# Designing a minibinder against a bacterial TfoX/Sxy family protein

Target, a TfoX/Sxy family protein: MSNKSEKAQFLQYVLSEVLADIDGISSRAMFGGYGIYKEGIIFAIIADEQLYFKVDQSNRSDYEQYGSHPFVYSQGKTKSTTMSYWELPADIQEDRHEIAKWVEKAYEVSKNRKKNK

Starting binder: QTIELSDDEEDDILEKIDKEMDEYFKQQGIDYIAFPPGSPEALALQEAINRVFRRLFERYLRKLQQ

This is the structural model for those sequences.
């Protein structure tokens, strides 16, 4: 099995299971994985078969409580860039009621940044 | 070496890349957003899309470091 097949399977899992109850979800390839959008606004990414949500100062402590960490984009061996998307805790990913709250918060973080300067 | 982006820089770069990718694939007659995730069409395009994304993202990162 190739990594491409596994990436597509994980995306299908995310769309059909994790985010199944959330309207307006779409995706686009990015970062070697996918960007996940709600109503045209990116709020999450999938990289290396992990799901990351948008974080700012308003929701960072939620992620830190679970020992989460930000996505790091690597350029070969010499450079890396830390992104403001943090690994969704497995406990949240598996909980339909909590996932909806965390999705809405990440969406609001991204949406508010489009309105703020 | 770790590159730190402000949240504003990150958001700006990603927004610009989204627009550039839309224009790039539209010029080739491809609306890649229309393909269902995991479809054969989406899989065939995924590597090309990710390659374009990587080139653009790394270009913007280089500009910030200069």
């Amino acid at each position: 099995m190739s990594n491409k097949s596994e990436k597509a399977q994980f995306l299908q899992y995310v769309l059909s299971e994790v985010l199944a109850d959330i309207d307006g979800i779409s995706s686009r390839a990015m970062f070697g994985g996918y960007g996940i959008y709600k109503e045209g606004i990116i709020f999450a990414i999938i990289a290396d078969e992990q799901l990351y949500f948008k974080v700012d100062q308003s929701n960072r402590s939620d992620y830190e409580q679970y020992g989460s960490h930000p996505f790091v984009y690597s350029q070969g061996k010499t450079k890396s860039t830390t992104m403001s998307y943090w690994e969704l805790p497995a406990d949240i990913q598996e909980d339909r009621h909590e996932i909806a709250k965390w999705v809405e918060k990440a969406y609001e973080v991204s949406k508010n940044r489009k309105k703020n300067k | 070496q770790t590159i730190e982006l402000s949240d504003d820089e990150e958001d700006d770069i990603l927004e610009k890349i989204d627009k550039e990718m839309d224009e790039y694939f539209k010029q080739q007659g491809i609306d890649y957003i229309a393909f269902p995730p995991g479809s054969p069409e989406a899989l065939a395009l995924q590597e090309a899309i990710n390659r374009v994304f990587r080139r653009l993202f790394e270009r913007y990162l280089r500009k910030l470091q200069q």

All structures and binding outcomes here are computed predictions, not measurements.

## The first helix and the N-terminal loop, and a site beside target Lys4

Step 1 mutates the binder's first helix with Glu10→Tyr, which comes out far behind the starting design in the prediction. Glu10 forms a salt bridge with target Lys54, packs against target Met83 and Ser84, and hydrogen-bonds to Ser84, including its backbone. The tyrosine variant cannot be placed reliably on the target. Trading this charged network for a bulky ring is a plausible cause, and the starting design remains the parent.

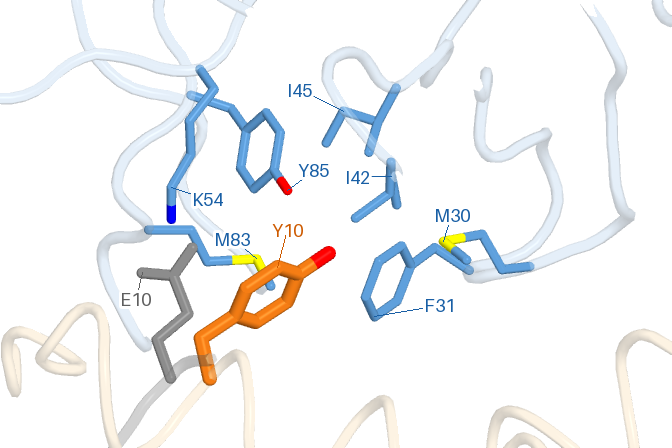
Glu10→Tyr near target Phe31, Lys54, Met83 and Tyr85, with the old side chain in gray, the new one in orange and target residues in blue. These views use one predicted model apiece and draw its polar contacts as dashes; the description keeps to bonds found in a majority of the models.

In step 2, Glu47→Met in the second helix leaves predicted affinity about the same. Glutamate both packs against target Lys4 and pairs with its charge, whereas methionine only packs. The salt bridge therefore seems dispensable, perhaps because water already satisfies such charges well. The parent stays.

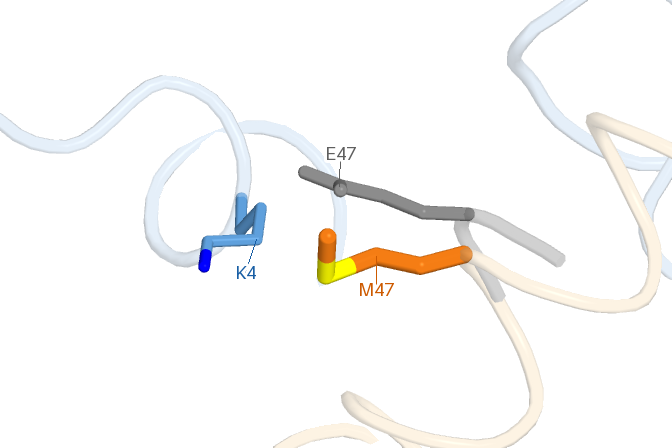
Glu47→Met beside target Lys4.

Step 3, Asp7→Ser in the first helix, is predicted to be tolerated. Asp7 lies against target Arg113 and shares a backbone hydrogen bond with it, while serine hydrogen-bonds to target Lys54 instead. Binder Glu10 and Leu14 gain packing on target Tyr85, but binder Asp11 loses its salt bridge to Arg113. These changes may cancel, and serine is not adopted.

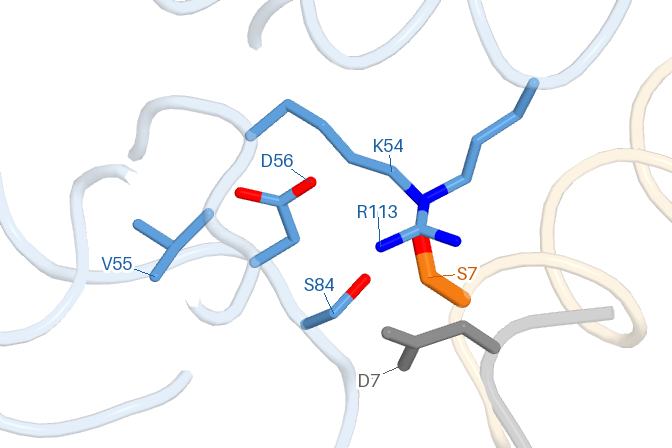
Asp7→Ser among target Lys54, Asp56, Ser84 and Arg113.

Thr2→Ser, step 4, makes no real difference to the calculation. This residue of the N-terminal loop only grazes target Ser80 and Thr82, and serine still grazes Ser80. Its neighbors Gln1 and Ile3 hold the target through backbone hydrogen bonds, which probably need no help from threonine's methyl group. Thr2 stays.

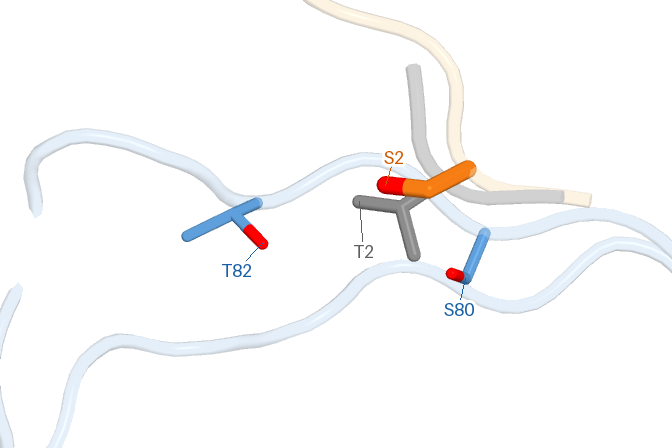
Thr2→Ser next to target Ser80 and Thr82.

Step 5 makes Glu47→Asp, which is expected to enhance affinity. The shorter acid keeps both the packing and the salt bridge with target Lys4, and elsewhere binder Asp18 gains packing on target Arg28. The local contacts do not explain the improvement. This design becomes the parent.

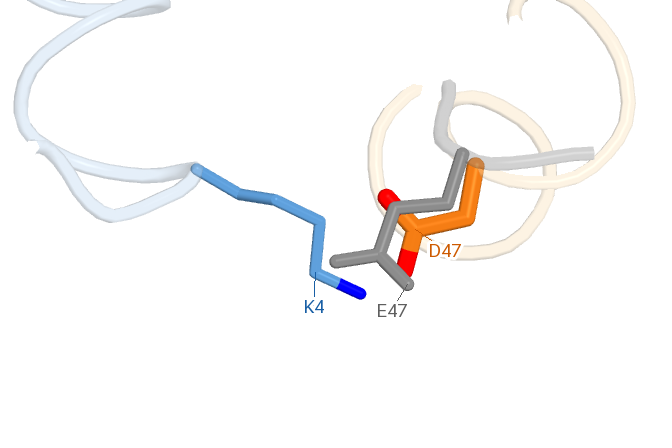
Glu47→Asp beside target Lys4.

## The connecting loop and its neighboring helices

Step 6 combines Met21→His in the first helix, Tyr32→Glu in the connecting loop and Leu61→Phe in the second helix, and the set is predicted to be severely damaging. His21 packs on target Arg28, which methionine hardly reached, and Phe61 packs on target Lys79. Glu32, however, makes no stable contact in place of tyrosine's hydrogen bond and packing with Arg28. The binder shifts, and its Asp8 and Asp11 lose salt bridges to target Arg113 and Lys54, respectively. No single mutation can be blamed, and all are dropped.

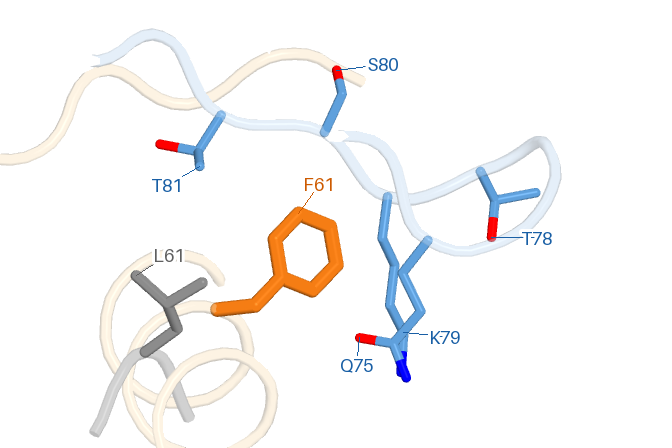
Leu61→Phe near target Gln75, Lys79 and Thr81.

With Pro37→Phe in the connecting loop, step 7, predicted affinity is lower. Proline rests on Leu11 and Leu15 of a target helix, and phenylalanine extends this contact to Ala8 and Gln12. Meanwhile, binder Asp47 stops packing on target Lys4. The large ring may fit awkwardly despite touching more surface, so the parent keeps proline.

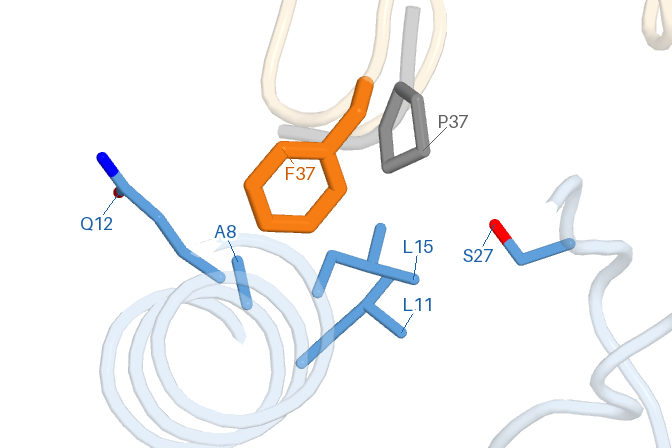
Pro37→Phe facing target Ala8, Leu11, Gln12 and Leu15.

Step 8, Gln46→Phe in the second helix, is favored by the calculation. Glutamine packs on target Lys4 and hydrogen-bonds to target Tyr34. Phenylalanine gives up that bond but packs against target Lys4, Lys7, Ala29, Gly33 and Tyr34, while binder Asn50 gains packing on Ala29 and Met30. Small residues, an aromatic ring and the hydrocarbon stems of lysines can make a good seat for a flat, nonpolar side chain, which likely explains the gain. Phe46 is carried forward.

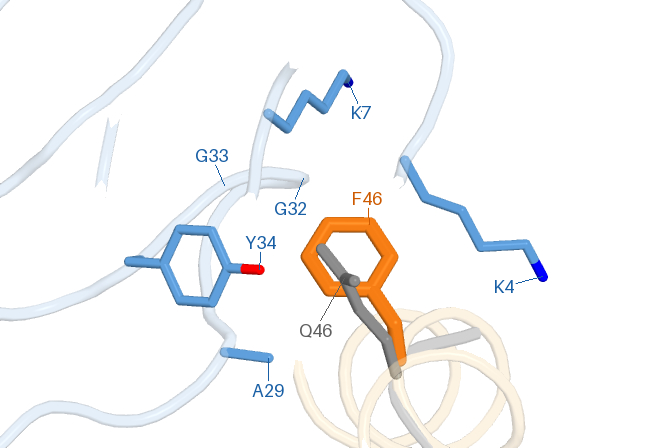
Gln46→Phe among target Lys4, Lys7, Ala29, Gly33 and Tyr34.

Step 9 brings together Tyr32→Glu, Ile33→Lys and Asp47→Glu, and comes out ahead in the prediction. Glu32 replaces tyrosine's hydrogen bond and packing with a salt bridge to target Arg28. Lys33 hydrogen-bonds to the backbone of target Ser27, where isoleucine only brushed Arg28. Glu47, the original residue, adds packing to aspartate's salt bridge with target Lys4, although binder Pro37 loses its packing on target Leu11.

All three mutations enter the parent, and the credit cannot be divided. Glu32 found no stable partner in step 6, so its contribution seems to depend on the surrounding residues.

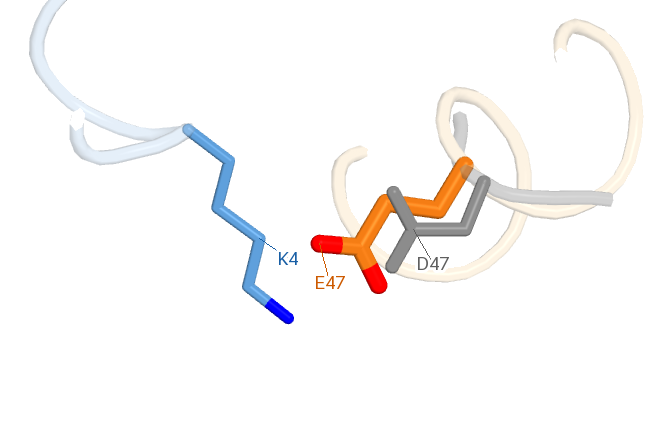
Asp47→Glu beside target Lys4.

Pro37→Ile, step 10, is predicted to be advantageous. In this parent, proline merely skims target Gln12. Isoleucine packs on target Ala8 and Leu11, and binder Phe46 regains a contact with target Lys4 that lapsed in the previous step. Taken with step 7, this suggests that the patch suits a medium aliphatic side chain better than a ring, although the parents differ. Ile37 is kept.

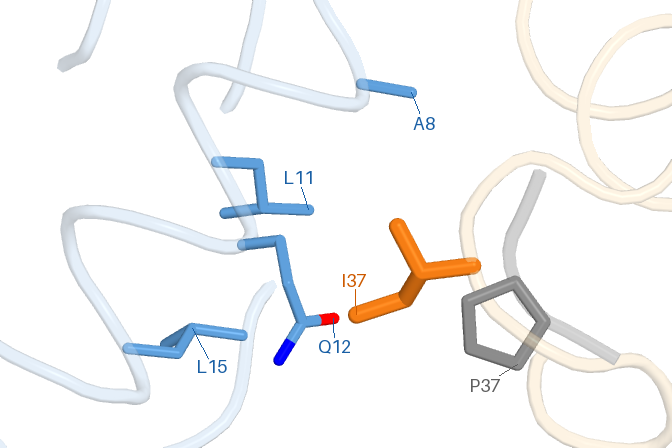
Pro37→Ile facing target Ala8, Leu11, Gln12 and Leu15.

## The edges of the interface

Step 11 shortens an acid in the first helix with Glu15→Asp, and predicted affinity is essentially unchanged. Glutamate has only marginal contact with target Lys114, whereas aspartate forms salt bridges with Lys114 and Lys117. These lysines lie at the target's C-terminal end, where mobility and exposure to water may make ion pairs worth little. The parent keeps Glu15.

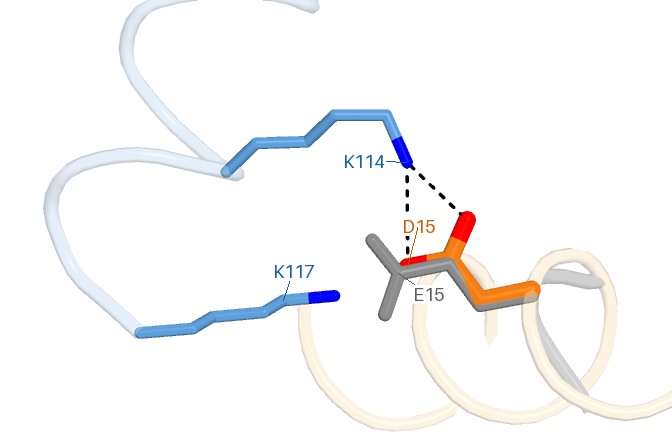
Glu15→Asp near target Lys114 and Lys117.

The calculation is indifferent to step 12, Arg54→Lys in the binder's second helix. Both side chains are positive and only brush target Tyr73, so there is little to gain or lose. Arginine stays.

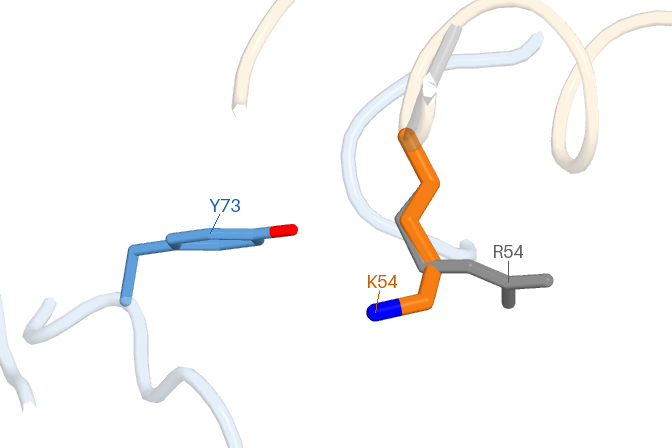
Binder Arg54→Lys beside target Tyr73.

In step 13, Asp7→Leu, Ile49→Thr and Arg62→Asp together come out level with the parent in the prediction. Leu7 packs on target Asp56 and Arg113, where aspartate now only grazes Ser84 and Arg113. In the second helix, Thr49 preserves isoleucine's packing on target Ala29, and Asp62 forms a salt bridge with target Lys79, where arginine had no lasting contact. The added contacts bring no net benefit, and none of the mutations is kept.

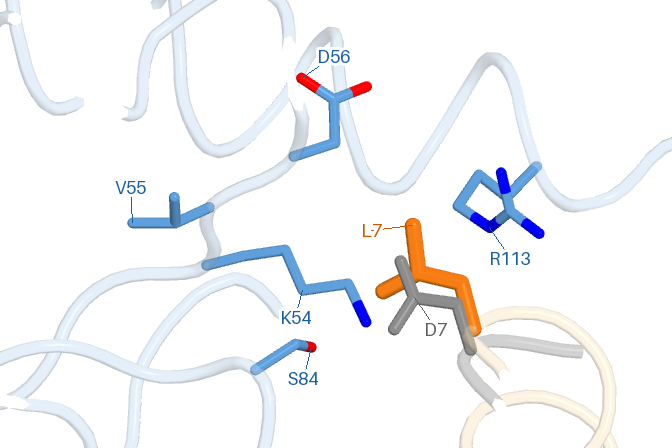
Asp7→Leu among target Lys54, Asp56, Ser84 and Arg113.

## The helix faces around target Met83, and the binder's C-terminal end

Step 14 joins Glu10→Leu, Glu47→Val and Phe57→Trp, a combination predicted to be tolerated. Leu10 gives up the bonds to target Lys54 and Ser84 but packs on Met83 and Tyr85. Val47 loses the salt bridge and scarcely reaches target Lys4. In the second helix, Trp57 retains phenylalanine's packing on target Phe31, Tyr73 and Met83, extends it to Gln75 and Thr81, and hydrogen-bonds to Gln75. Binder Glu58 loses its contacts with Tyr73 and Gln75.

New packing may offset the lost polar contacts, so glutamate at position 10 is not indispensable in every setting. The parent is unchanged.

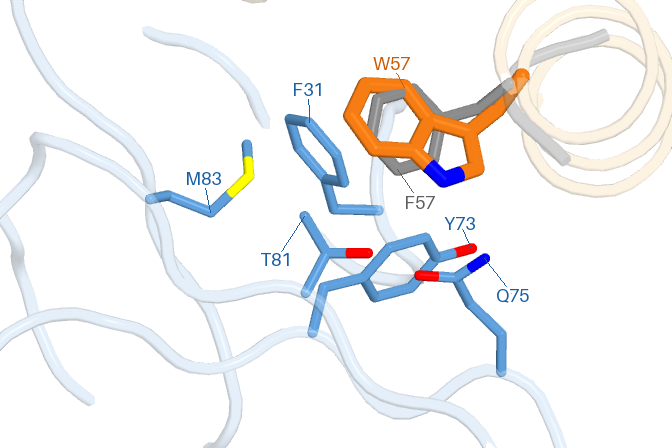
Phe57→Trp among target Phe31, Tyr73, Gln75, Thr81 and Met83.

Step 15, comprising Glu10→Lys, Asn50→Arg and Glu58→Asn, is strongly disfavored by the calculation. Lys10 abandons target Lys54 and Ser84 to lie along Thr81, Thr82 and Met83, hydrogen-bonding to the Thr82 backbone. Arg50 packs on target Phe31 and Gly32 but loses asparagine's hydrogen bonds to the backbone of Met30, Gly32 and Gly33. Asn58 hydrogen-bonds to target Gln75 instead of Tyr73, and binder Gln1 and Ile3 lose their backbone bonds to target Ser80.

Repulsion from target Lys54 and the loss of Asn50's close fit are both plausible causes, but they cannot be separated. The set is discarded.

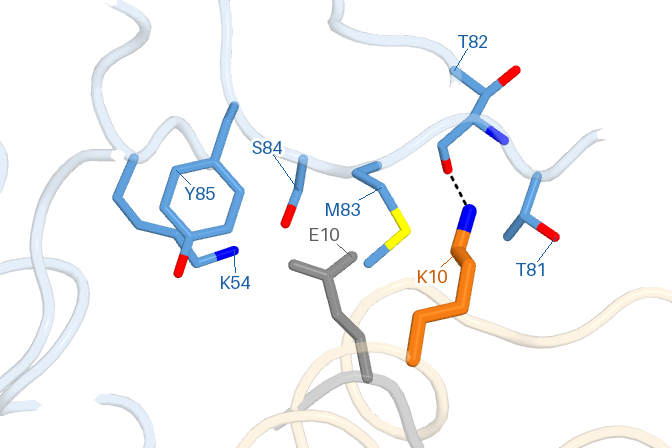
Glu10→Lys near target Lys54, Thr82, Met83 and Ser84.

Step 16 makes Asp7→Leu alone, with no appreciable change in predicted affinity. As in step 13, leucine turns a glancing contact into packing on target Asp56 and Arg113. Since aspartate, serine and leucine fare alike, this position appears to contribute little. Asp7 stays.

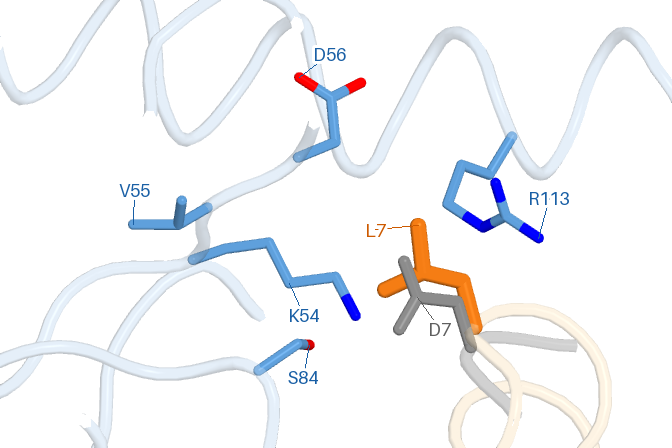
Asp7→Leu on its own, among target Lys54, Asp56, Ser84 and Arg113.

Lys63→Glu, step 17, is neutral in the prediction. Neither residue, near the end of the second helix, has a persistent contact with the target, which probably explains why reversing the charge matters so little. The mutation is not kept.

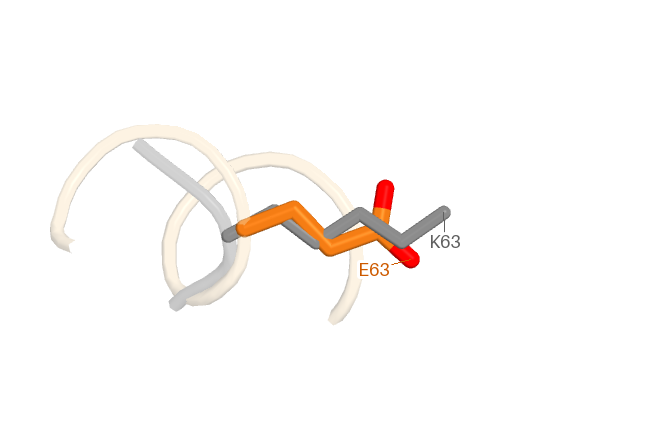
Lys63→Glu, with no target residue close enough to be drawn.

## What the target asks of a binder

The best design is the one from step 10. It differs from the start by Tyr32→Glu, Ile33→Lys, Pro37→Ile and Gln46→Phe, and comes out far ahead in the prediction, with a confidently modelled interface.

Its sequence: QTIELSDDEEDDILEKIDKEMDEYFKQQGIDEKAFPIGSPEALALFEAINRVFRRLFERYLRKLQQ

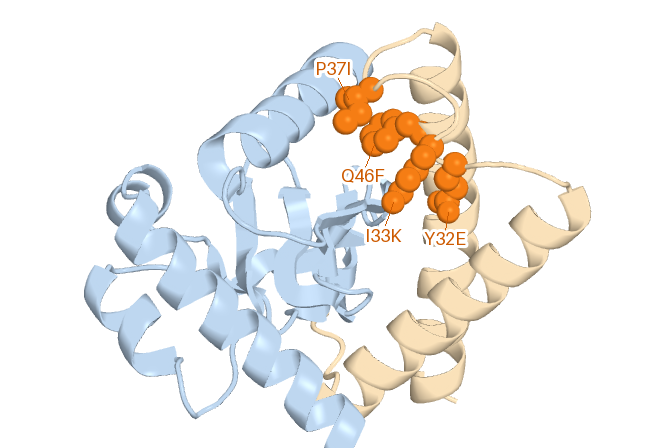
The whole final complex, with the target in pale blue, the binder in pale orange and side chains that differ from the start as orange spheres.

The predictions favor nonpolar side chains matched to their sites: an aromatic ring at binder position 46, against target Ala29, Gly33 and Tyr34, and a medium aliphatic group at 37, against target Ala8 and Leu11. Binder Leu14, Phe53 and Phe57 cover target Phe31, while Asn50 bonds to the backbone of the same loop. Binder Gln1 and Ile3 pair with the target's backbone at Ser80. These supporting positions were not changed individually, so their roles are inferred mainly from the models.

Around this packing, the favored design sets acids against the target's basic residues: Glu10 and Asp11 at Lys54, Asp8 and Asp11 at Arg113, and Asp18, Asp22 and Glu32 at Arg28. Binder position 47 is more forgiving, and the substitutions tried at 2, 7, 15, 54 and 63 make little predicted difference, even when they add contacts.

The calculations argue against tyrosine at binder position 10 and phenylalanine at 37. Less certainly, because the mutations came in groups, they warn against lysine at 10, arginine at 50 and combinations that shift the binder away from its salt bridges to target Lys54 and Arg113.